The target is phosphoribosyl-AMP cyclohydrolase from the Terrabacteria group.

Target sequence: MKPNFKDGLLPAIIIEEKTNDVLMLAYMNEESYQKTLETGKTWFYSRSRQRLWNKGETSGHCQKVKRIVTDCDKDTLLITVEQTGPACHTGKHSCFFNVII

Starting minibinder sequence: SNNHLSAALFDALVERMKEAVEAFKQGKISEKELKRIREDLIKYAEENAGPDVDSADLQELGDELIDMVVKAIREKQQ

Backbone model:
Amino acid sequence: MKPNFKDGLLPAIIIEEKTNDVLMLAYMNEESYQKTLETGKTWFYSRSRQRLWNKGETSGHCQKVKRIVTDCDKDTLLITVEQTGPACHTGKHSCFFNVII
Amino acid sequence: SNNHLSAALFDALVERMKEAVEAFKQGKISEKELKRIREDLIKYAEENAGPDVDSADLQELGDELIDMVVKAIREKQQ
């Protein structure tokens, strides 16, 4: 089974295996998805810089892939990872910390 | 209108971070000040990125800047 990259990019929801916490959202194209499979670490596509990037490659705040699933229409990825260090650029565990209600 | 964190802004912020790393290596600023400068650069990017820049672009910038901080601290401890 393969994700549907018909429109070029898919959102990838990153969850932590240990806690089931949602850590972050980023985007993959087909190339970054294949790189993720090959390396076992999350690779994303930067729309701003139009290139691939590997989360935490130098800092060690890496995301080791444990499971990948897609949704019913195969146009969203849900990726379970073992997270080392904080997932968010703010230094927080998760990017989902701003409360609305 | 401009609706993303441009490569030019991204690169300019990385260059500012390189200057902070050099100051840290020369003992002109502390580790705490180095980490604060990273936070300030991210805040600047958030405030100047425009409404259409997604959080993934800011995550990429933040990831690169933290890599520079971690590398600088490790190198100074050697």

All structures and effects on binding described here are computed, not measured, and reflect how a structure prediction model judges the interface.

The first variant is Q59L+E60Q, in the binder's third helix. Q59 rests against target M24, C88, H89 and C95 and hydrogen-bonds to the backbone of A87 and H89. E60 contacts target S46 and W53 and forms a salt bridge with R51. Predicted binding is greatly diminished, and the starting design stays. The variant cannot be placed with confidence. Losing a negative charge beside a target arginine may contribute, but this comparison cannot separate the swaps.

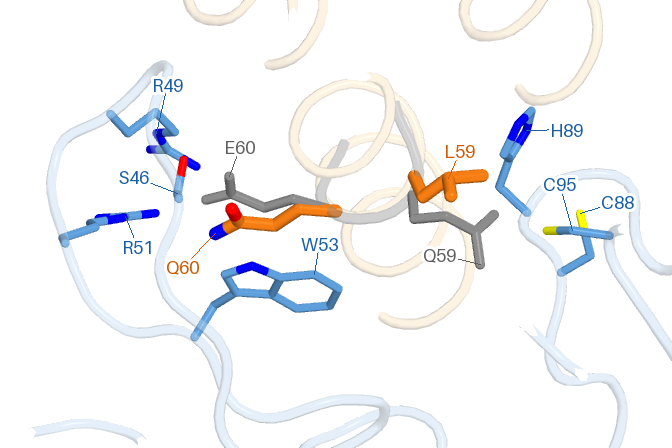
Q59L+E60Q laid onto the earlier pose near target R51, W53 and H89, with old side chains gray, new ones orange and target residues blue. In every panel, a dashed line is a polar contact in that particular model; only those that persist from model to model count as bonds in the text.

In N3L+L58Y, the binder's loop residue N3 has no stable partner, while L58 on the third helix only grazes target H89. Interaction is predicted to be favoured, making this the best design so far. L3 lies against target R47, and Y58 still only grazes H89. Leucine may suit the hydrocarbon stretch of the arginine side chain, though hydrogen bonds also shift elsewhere and neither swap can claim the gain.

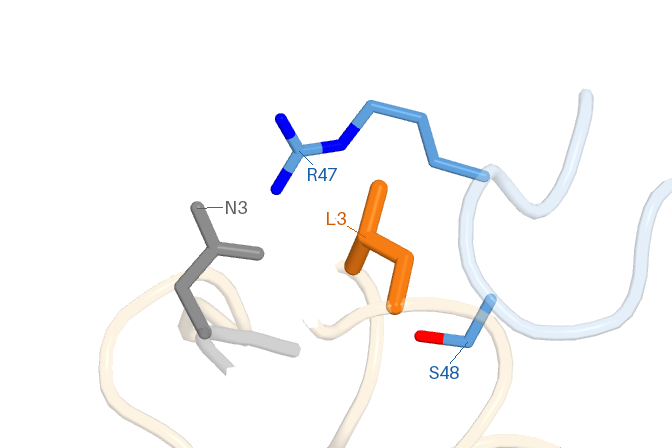
N3L near target R47 and S48, with the old binder laid onto the new pose.

D11W+G62L changes D11, a first-helix residue paired with target R49, and G62, which sits just within reach of target H89. With these in place, the modelled binder falls far short of the best design so far. No reliable pose emerges. A lost salt bridge and crowding where glycine leaves room are both plausible causes.

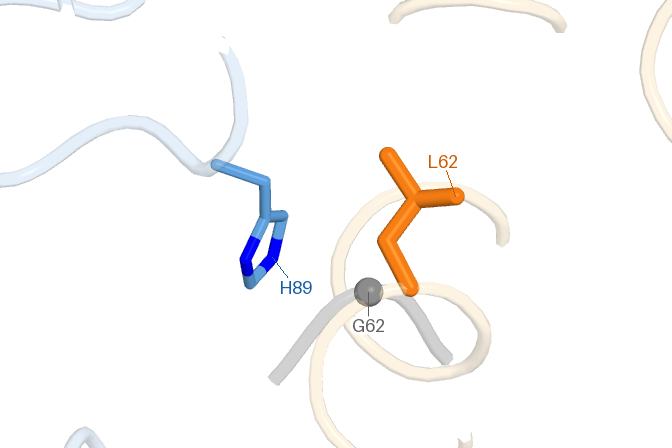
G62L beside target H89.

A12E+S55P replaces A12, which has no lasting target contact, and S55, which brushes target L25 from the start of the third helix. The pair leaves the predicted hold looser. The binder's placement becomes uncertain, and the sparse original contacts do not explain why, although proline could distort the local backbone.

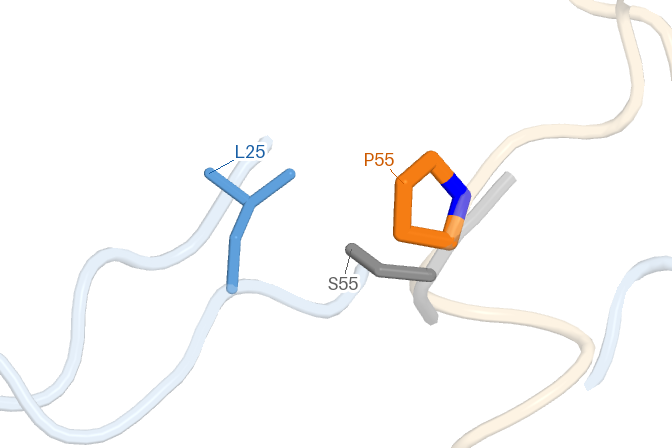
S55P beside target L25.

Here I42H+A56F is examined. I42, on the second helix, lightly touches target H89, and A56 nestles against target A26 and Y27. Computed binding is sharply diminished, with no trustworthy pose to inspect. Alanine can fit close to a target strand where a phenyl ring may not, though the histidine could also be responsible.

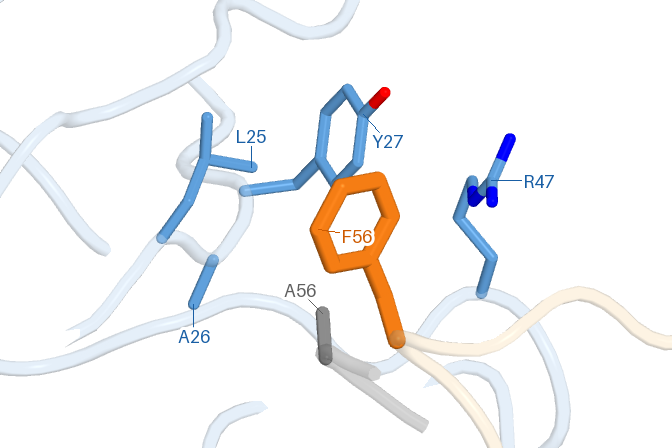
A56F near target A26, Y27 and R47.

E60V+D67G removes two acidic side chains. In the best design so far, E60 lies against target S46 and W53 and pairs with R49 and R51, while D67 touches target T58 and bonds to the backbone of S59. Interaction is expected to be disfavoured. The model finds no convincing arrangement. Neither new residue offers side-chain hydrogen bonds, and glycine may also weaken the helix.

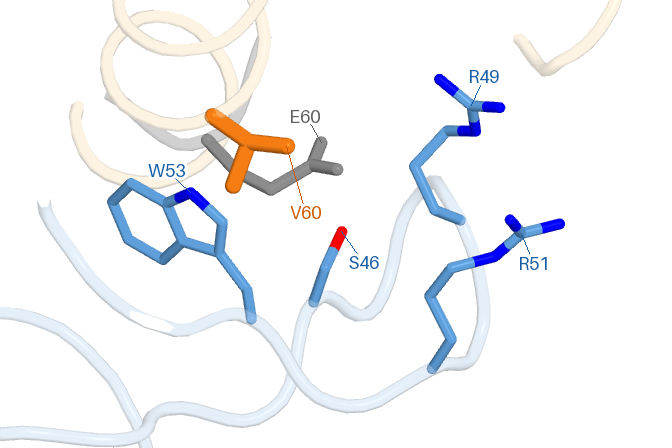
E60V among target S46, R49, R51 and W53.

S55Q+Q59H alters S55, at the edge of target L25, and Q59, seated among target M24, C88, H89 and C95. In the prediction, this binder badly underperforms the best design so far. Its contacts cannot be read reliably. A rigid, polar ring may fit poorly at position 59, but an effect of Q55 cannot be excluded.

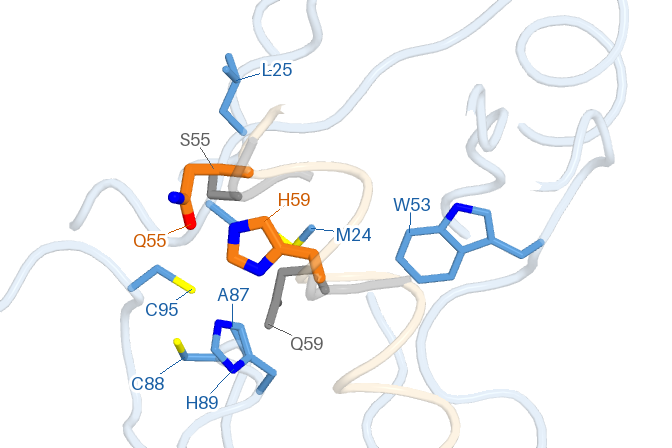
S55Q+Q59H near target M24, L25, C88, H89 and C95.

In D57R+D67Y, the outgoing D57 forms a salt bridge with target R47 and hydrogen-bonds to S48, and D67 meets target T58 and S59. The swaps leave the modelled hold much looser, and no dependable pose results. Arginine at 57 would face another positive charge, while tyrosine at 67 may be too large to approach the target backbone as aspartate does.

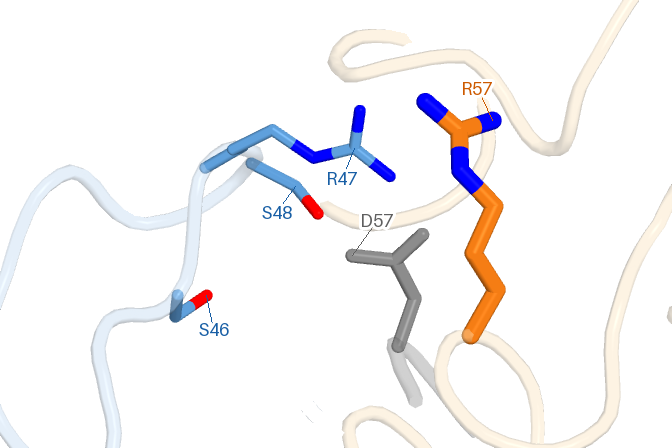
D57R near target S46, R47 and S48.

Next comes L3N+Q59N. L3 leans on target R47, and Q59 occupies the site around target M24 and C88 while bonding to the backbone of A87 and H89. Predicted binding is essentially unaffected, so neither swap is kept. N3 scarcely reaches R47, and the shorter N59 retains only the H89 backbone bond. New contacts from binder H4, L5 and R38, to target R47, S48 and H89 respectively, may compensate.

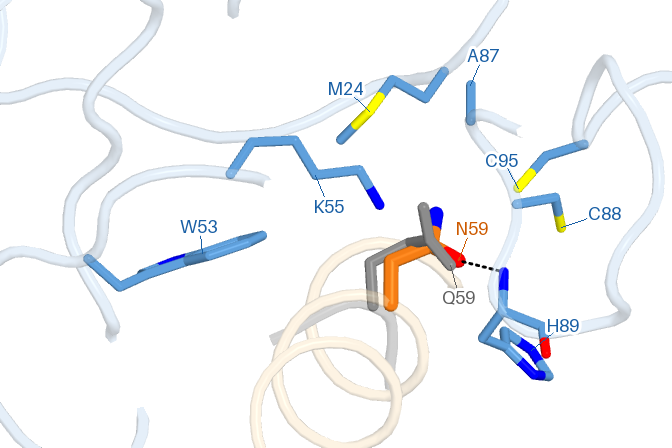
Q59N near target M24, A87, C88 and H89.

I66E+V70Y lies farther along the third helix, where I66 currently contacts target H89 and V70 contacts target S59. Under this variant, interaction is predicted to be favoured, and both swaps are carried forward. E66 lies against target S59 and hydrogen-bonds to H61, while Y70 keeps the S59 contact. This polar target loop plausibly prefers side chains that can hydrogen-bond, although the binder's N-terminal loop also gains contacts with target R47 and S48.

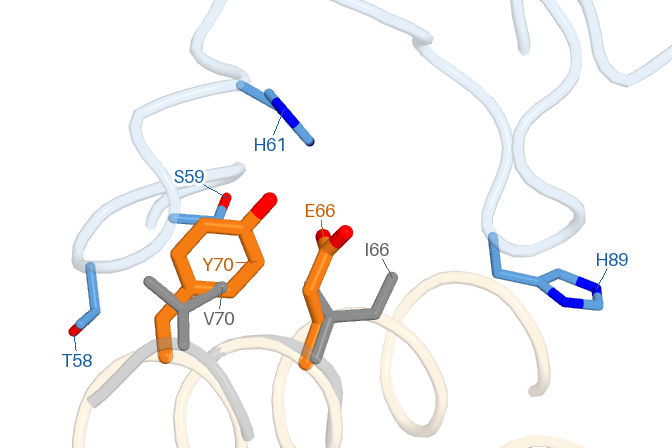
I66E+V70Y near target T58, S59, H61 and H89.

E60D+D67N shortens one acid and neutralizes another. E60 now hydrogen-bonds to target S46 and rests on W53, while D67 bonds to the backbone of target T58 and S59. The modelled binder appears to outbind the best design so far and takes its place. D60 and N67 preserve those contacts, binder Y70 gains target H61, and binder R74 bonds to the target's T58 backbone. The pair may let the helix settle more closely along the loop, with the share of each swap unknown.

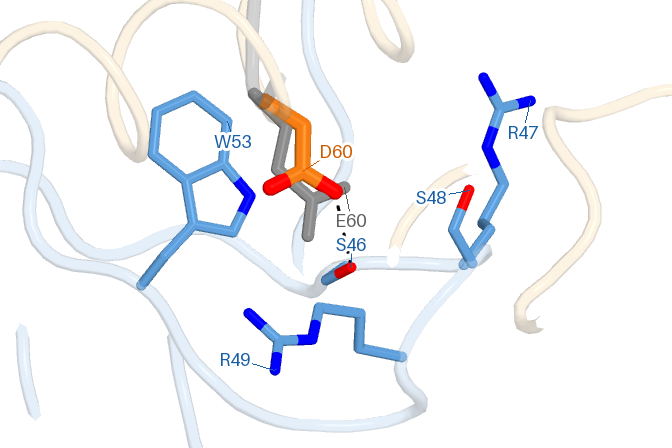
E60D near target S46, R49 and W53.

H4E+D57Y changes two neighbours of target R47: H4 lies against it and D57 balances its charge. The predicted hold becomes far looser. E4 has no stable partner, and Y57 meets target S48 with the salt bridge gone. Binder L5 and F10 also lose S48, and binder D11 loses its bridge to target R49, suggesting that the disturbance spreads along this arginine-rich loop.

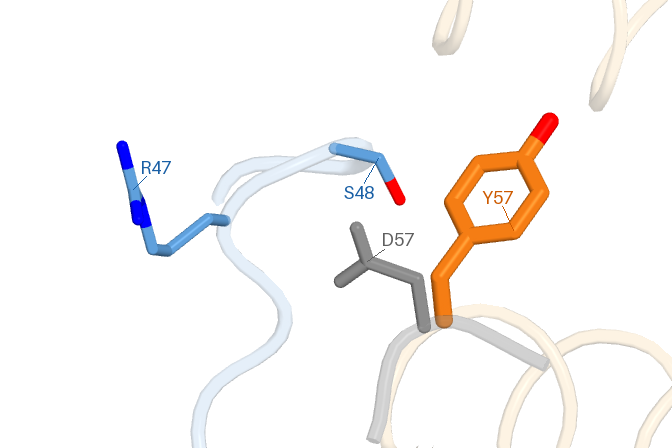
D57Y beside target R47 and S48.

Consider D40E+Q59L+K71A. D40 makes no consistent target contact, K71 skims target T58, and Q59 combines packing around target M24 and C88 with backbone bonds to A87 and H89. Predicted binding is enhanced, and this becomes the best design so far. L59 gives up the hydrogen bonds but fits against target M24, C88, H89 and C95, and binder E46 gains a bond to H89. E40 stays out of contact and A71 remains marginal.

Leucine plausibly suits a site lined with methionine and cysteines, though the other swaps may contribute. Its presence here also points to E60Q as the likelier liability in the first variant, allowing for the changed background.

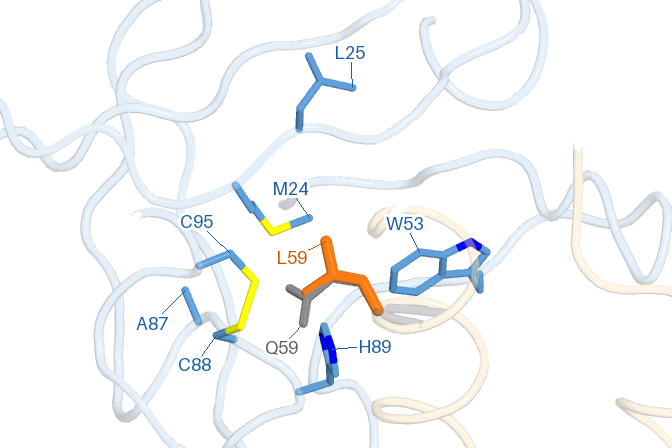
Q59L among target M24, C88, H89 and C95.

In E66S+N67D, E66 begins against target S59 and bonded to H61, and N67 is bonded to the backbone of target T58 and S59. Interaction is computed to be strongly disfavoured. S66 loses H61 and hardly reaches S59, whereas D67 keeps the contacts of asparagine. That suggests the shortened side chain at 66 is costly, although restoring the charge at 67 may matter too.

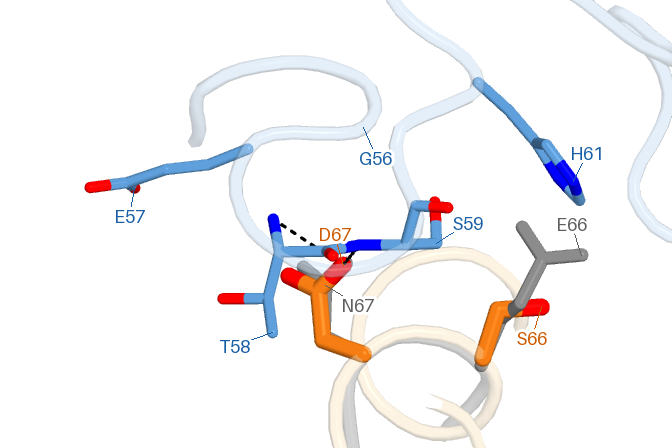
E66S+N67D near target T58, S59 and H61.

R38K+D60Q replaces R38, which reaches from the second helix to the backbone of target H89, and D60, which contacts target S46 and W53. The binder is predicted to trail the best design so far by a wide margin. K38 loses the backbone hydrogen bond, while Q60 keeps the partners of aspartate. The cost could come from lysine's shorter reach, the missing negative charge near the target's arginines, or both.

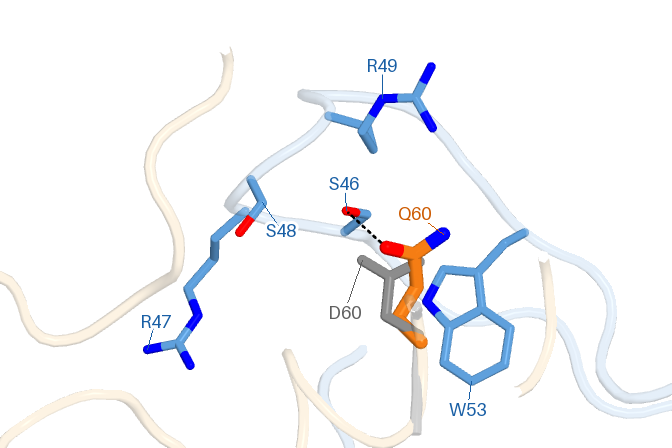
D60Q near target S46, R49 and W53.

D54W+R74Y acts at opposite ends of the third helix. D54, in the preceding loop, hydrogen-bonds to target Y27 and pairs with R47, while R74 bonds to the backbone of target T58. The swaps leave the expected hold much looser. W54 merely brushes Y27 and Y74 skims T58 and S59. The rings seem to surrender specific polar contacts for little packing, and a new bond from binder E66 to target S59 does not make up for it.

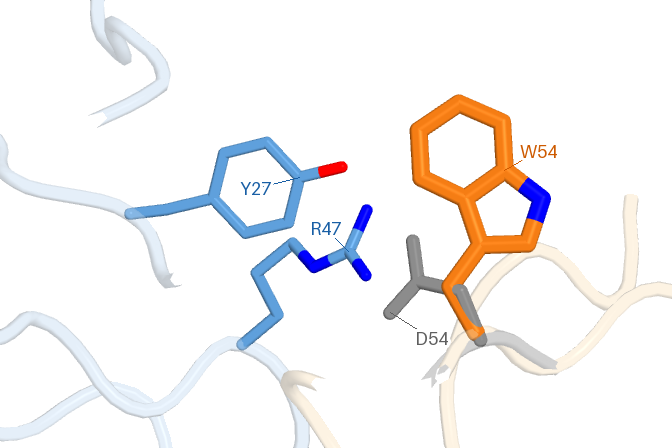
D54W beside target Y27 and R47.

Here the variant is E15R+D60Q. E15 has no regular target partner, and D60 hydrogen-bonds to target S46 and lies against W53. Modelled binding is greatly diminished. R15 stays out of contact, Q60 keeps the same partners, and binder D57 even gains a bond to target S48, so the contacts do not explain the result. Both swaps make the binder less negative, which may weaken its attraction to this basic patch.

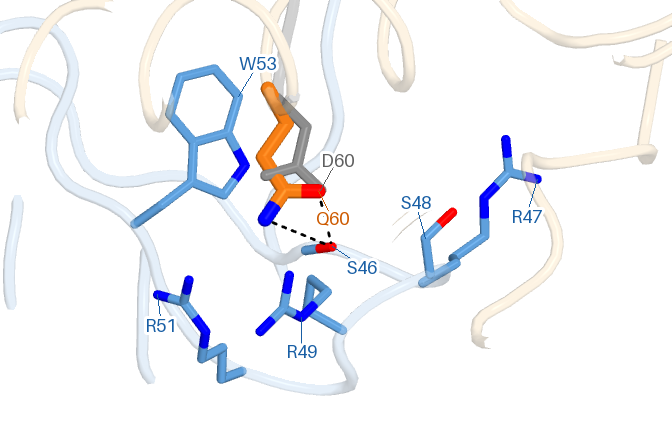
D60Q with target S46, R47, R49, R51 and W53.

In A7Y+R38L, A7 on the first helix just reaches target S48, and R38 bonds to the backbone of target H89. Interaction is predicted to be heavily disfavoured. Y7 settles against S48, but binder L5 and F10 lose that residue and binder H4 loses target R47. L38 makes no lasting contact. Although binder D60 gains a salt bridge to target R51, displacement by the tyrosine and loss of the H89 bond may outweigh it.

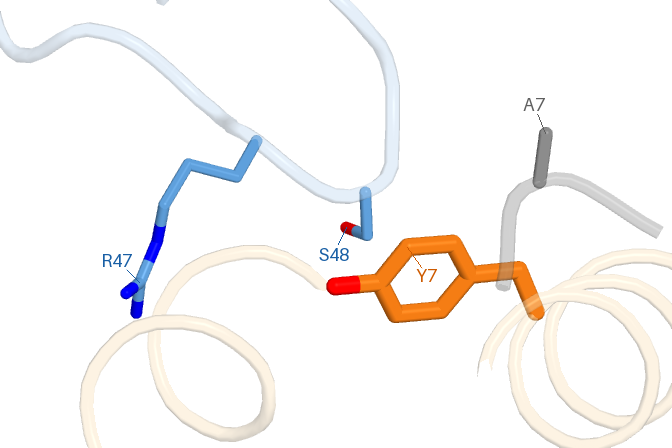
A7Y beside target R47 and S48.

S6I+R38K+D60Q changes S6, a loop residue with no stable partner, along with R38, bonded to target H89, and D60, which meets target S46 and W53. With these in place, the modelled binder underperforms the best design so far. I6 now touches target S48, while binder H4, L5 and F10 lose contacts with target R47 or S48. K38 again loses H89, and Q60 trades its hydrogen bond to S46 for one to target R49. The drop is smaller than with R38K+D60Q alone, so I6 may recover part of the loss.

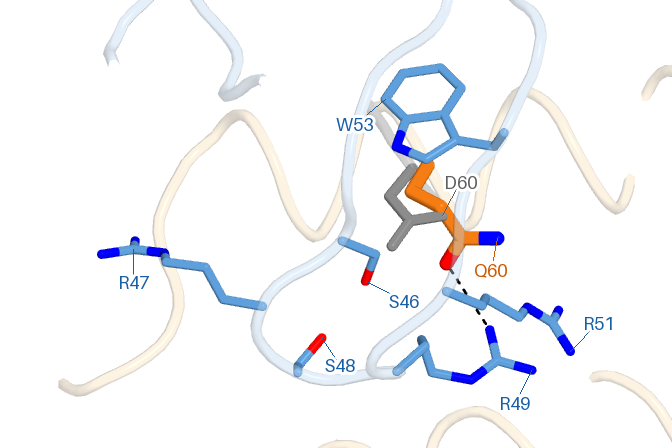
D60Q near target S46, S48, R49 and W53.

The best design overall is the one formed by D40E+Q59L+K71A, which also carries N3L+L58Y, I66E+V70Y and E60D+D67N. It is predicted to bind far better than the starting design, and its interface is modelled with confidence.

Final sequence: SNLHLSAALFDALVERMKEAVEAFKQGKISEKELKRIREELIKYAEENAGPDVDSADYLDLGDELENMVYAAIREKQQ

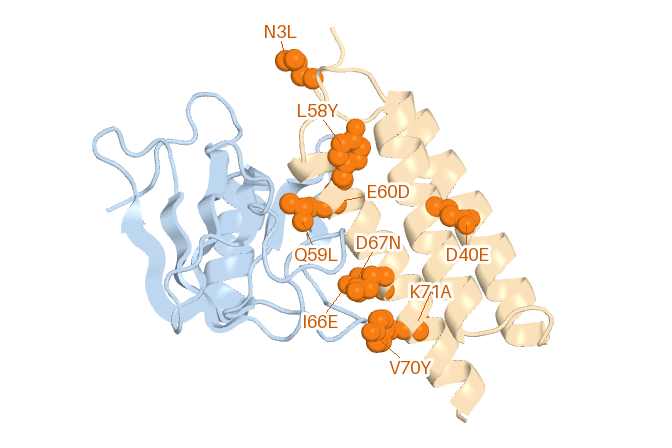
The final complex, with the target pale blue, the binder pale orange and side chains that differ from the start shown as orange spheres.

The predictions favour a binder whose third helix carries most of the interface and presents acids to the target's basic residues. Binder D54 and D57 pair with target R47, binder D11 and E64 with target R49, E64 also with target R51, and binder D63 with target K55. Position 60 fares best as a short acid beside target S46 and W53. Between these charges, the favoured design keeps a small alanine at 56 against target A26 and Y27. It places leucine at 59 among target M24, C88, H89 and C95, where glutamine and asparagine are also accommodated.

Along the target loop from T58 to H61, the predictions favour glutamate at binder position 66, asparagine at 67, tyrosine at 70 and arginine at 74, which combine packing with hydrogen bonds. Support comes from binder R38 at the backbone of target H89, and from binder H4, L5 and F10 around target R47 and S48.

Because the swaps come in groups, the cautions for single positions are inferences. The predictions argue against glutamine or valine at 60, losing the acids at 11, 54 or 57, shortening 66 to serine, and replacing the arginines at 38 or 74. They also discourage bulky side chains at 7, 56 and 62, where small residues may be what lets their neighbours reach the target.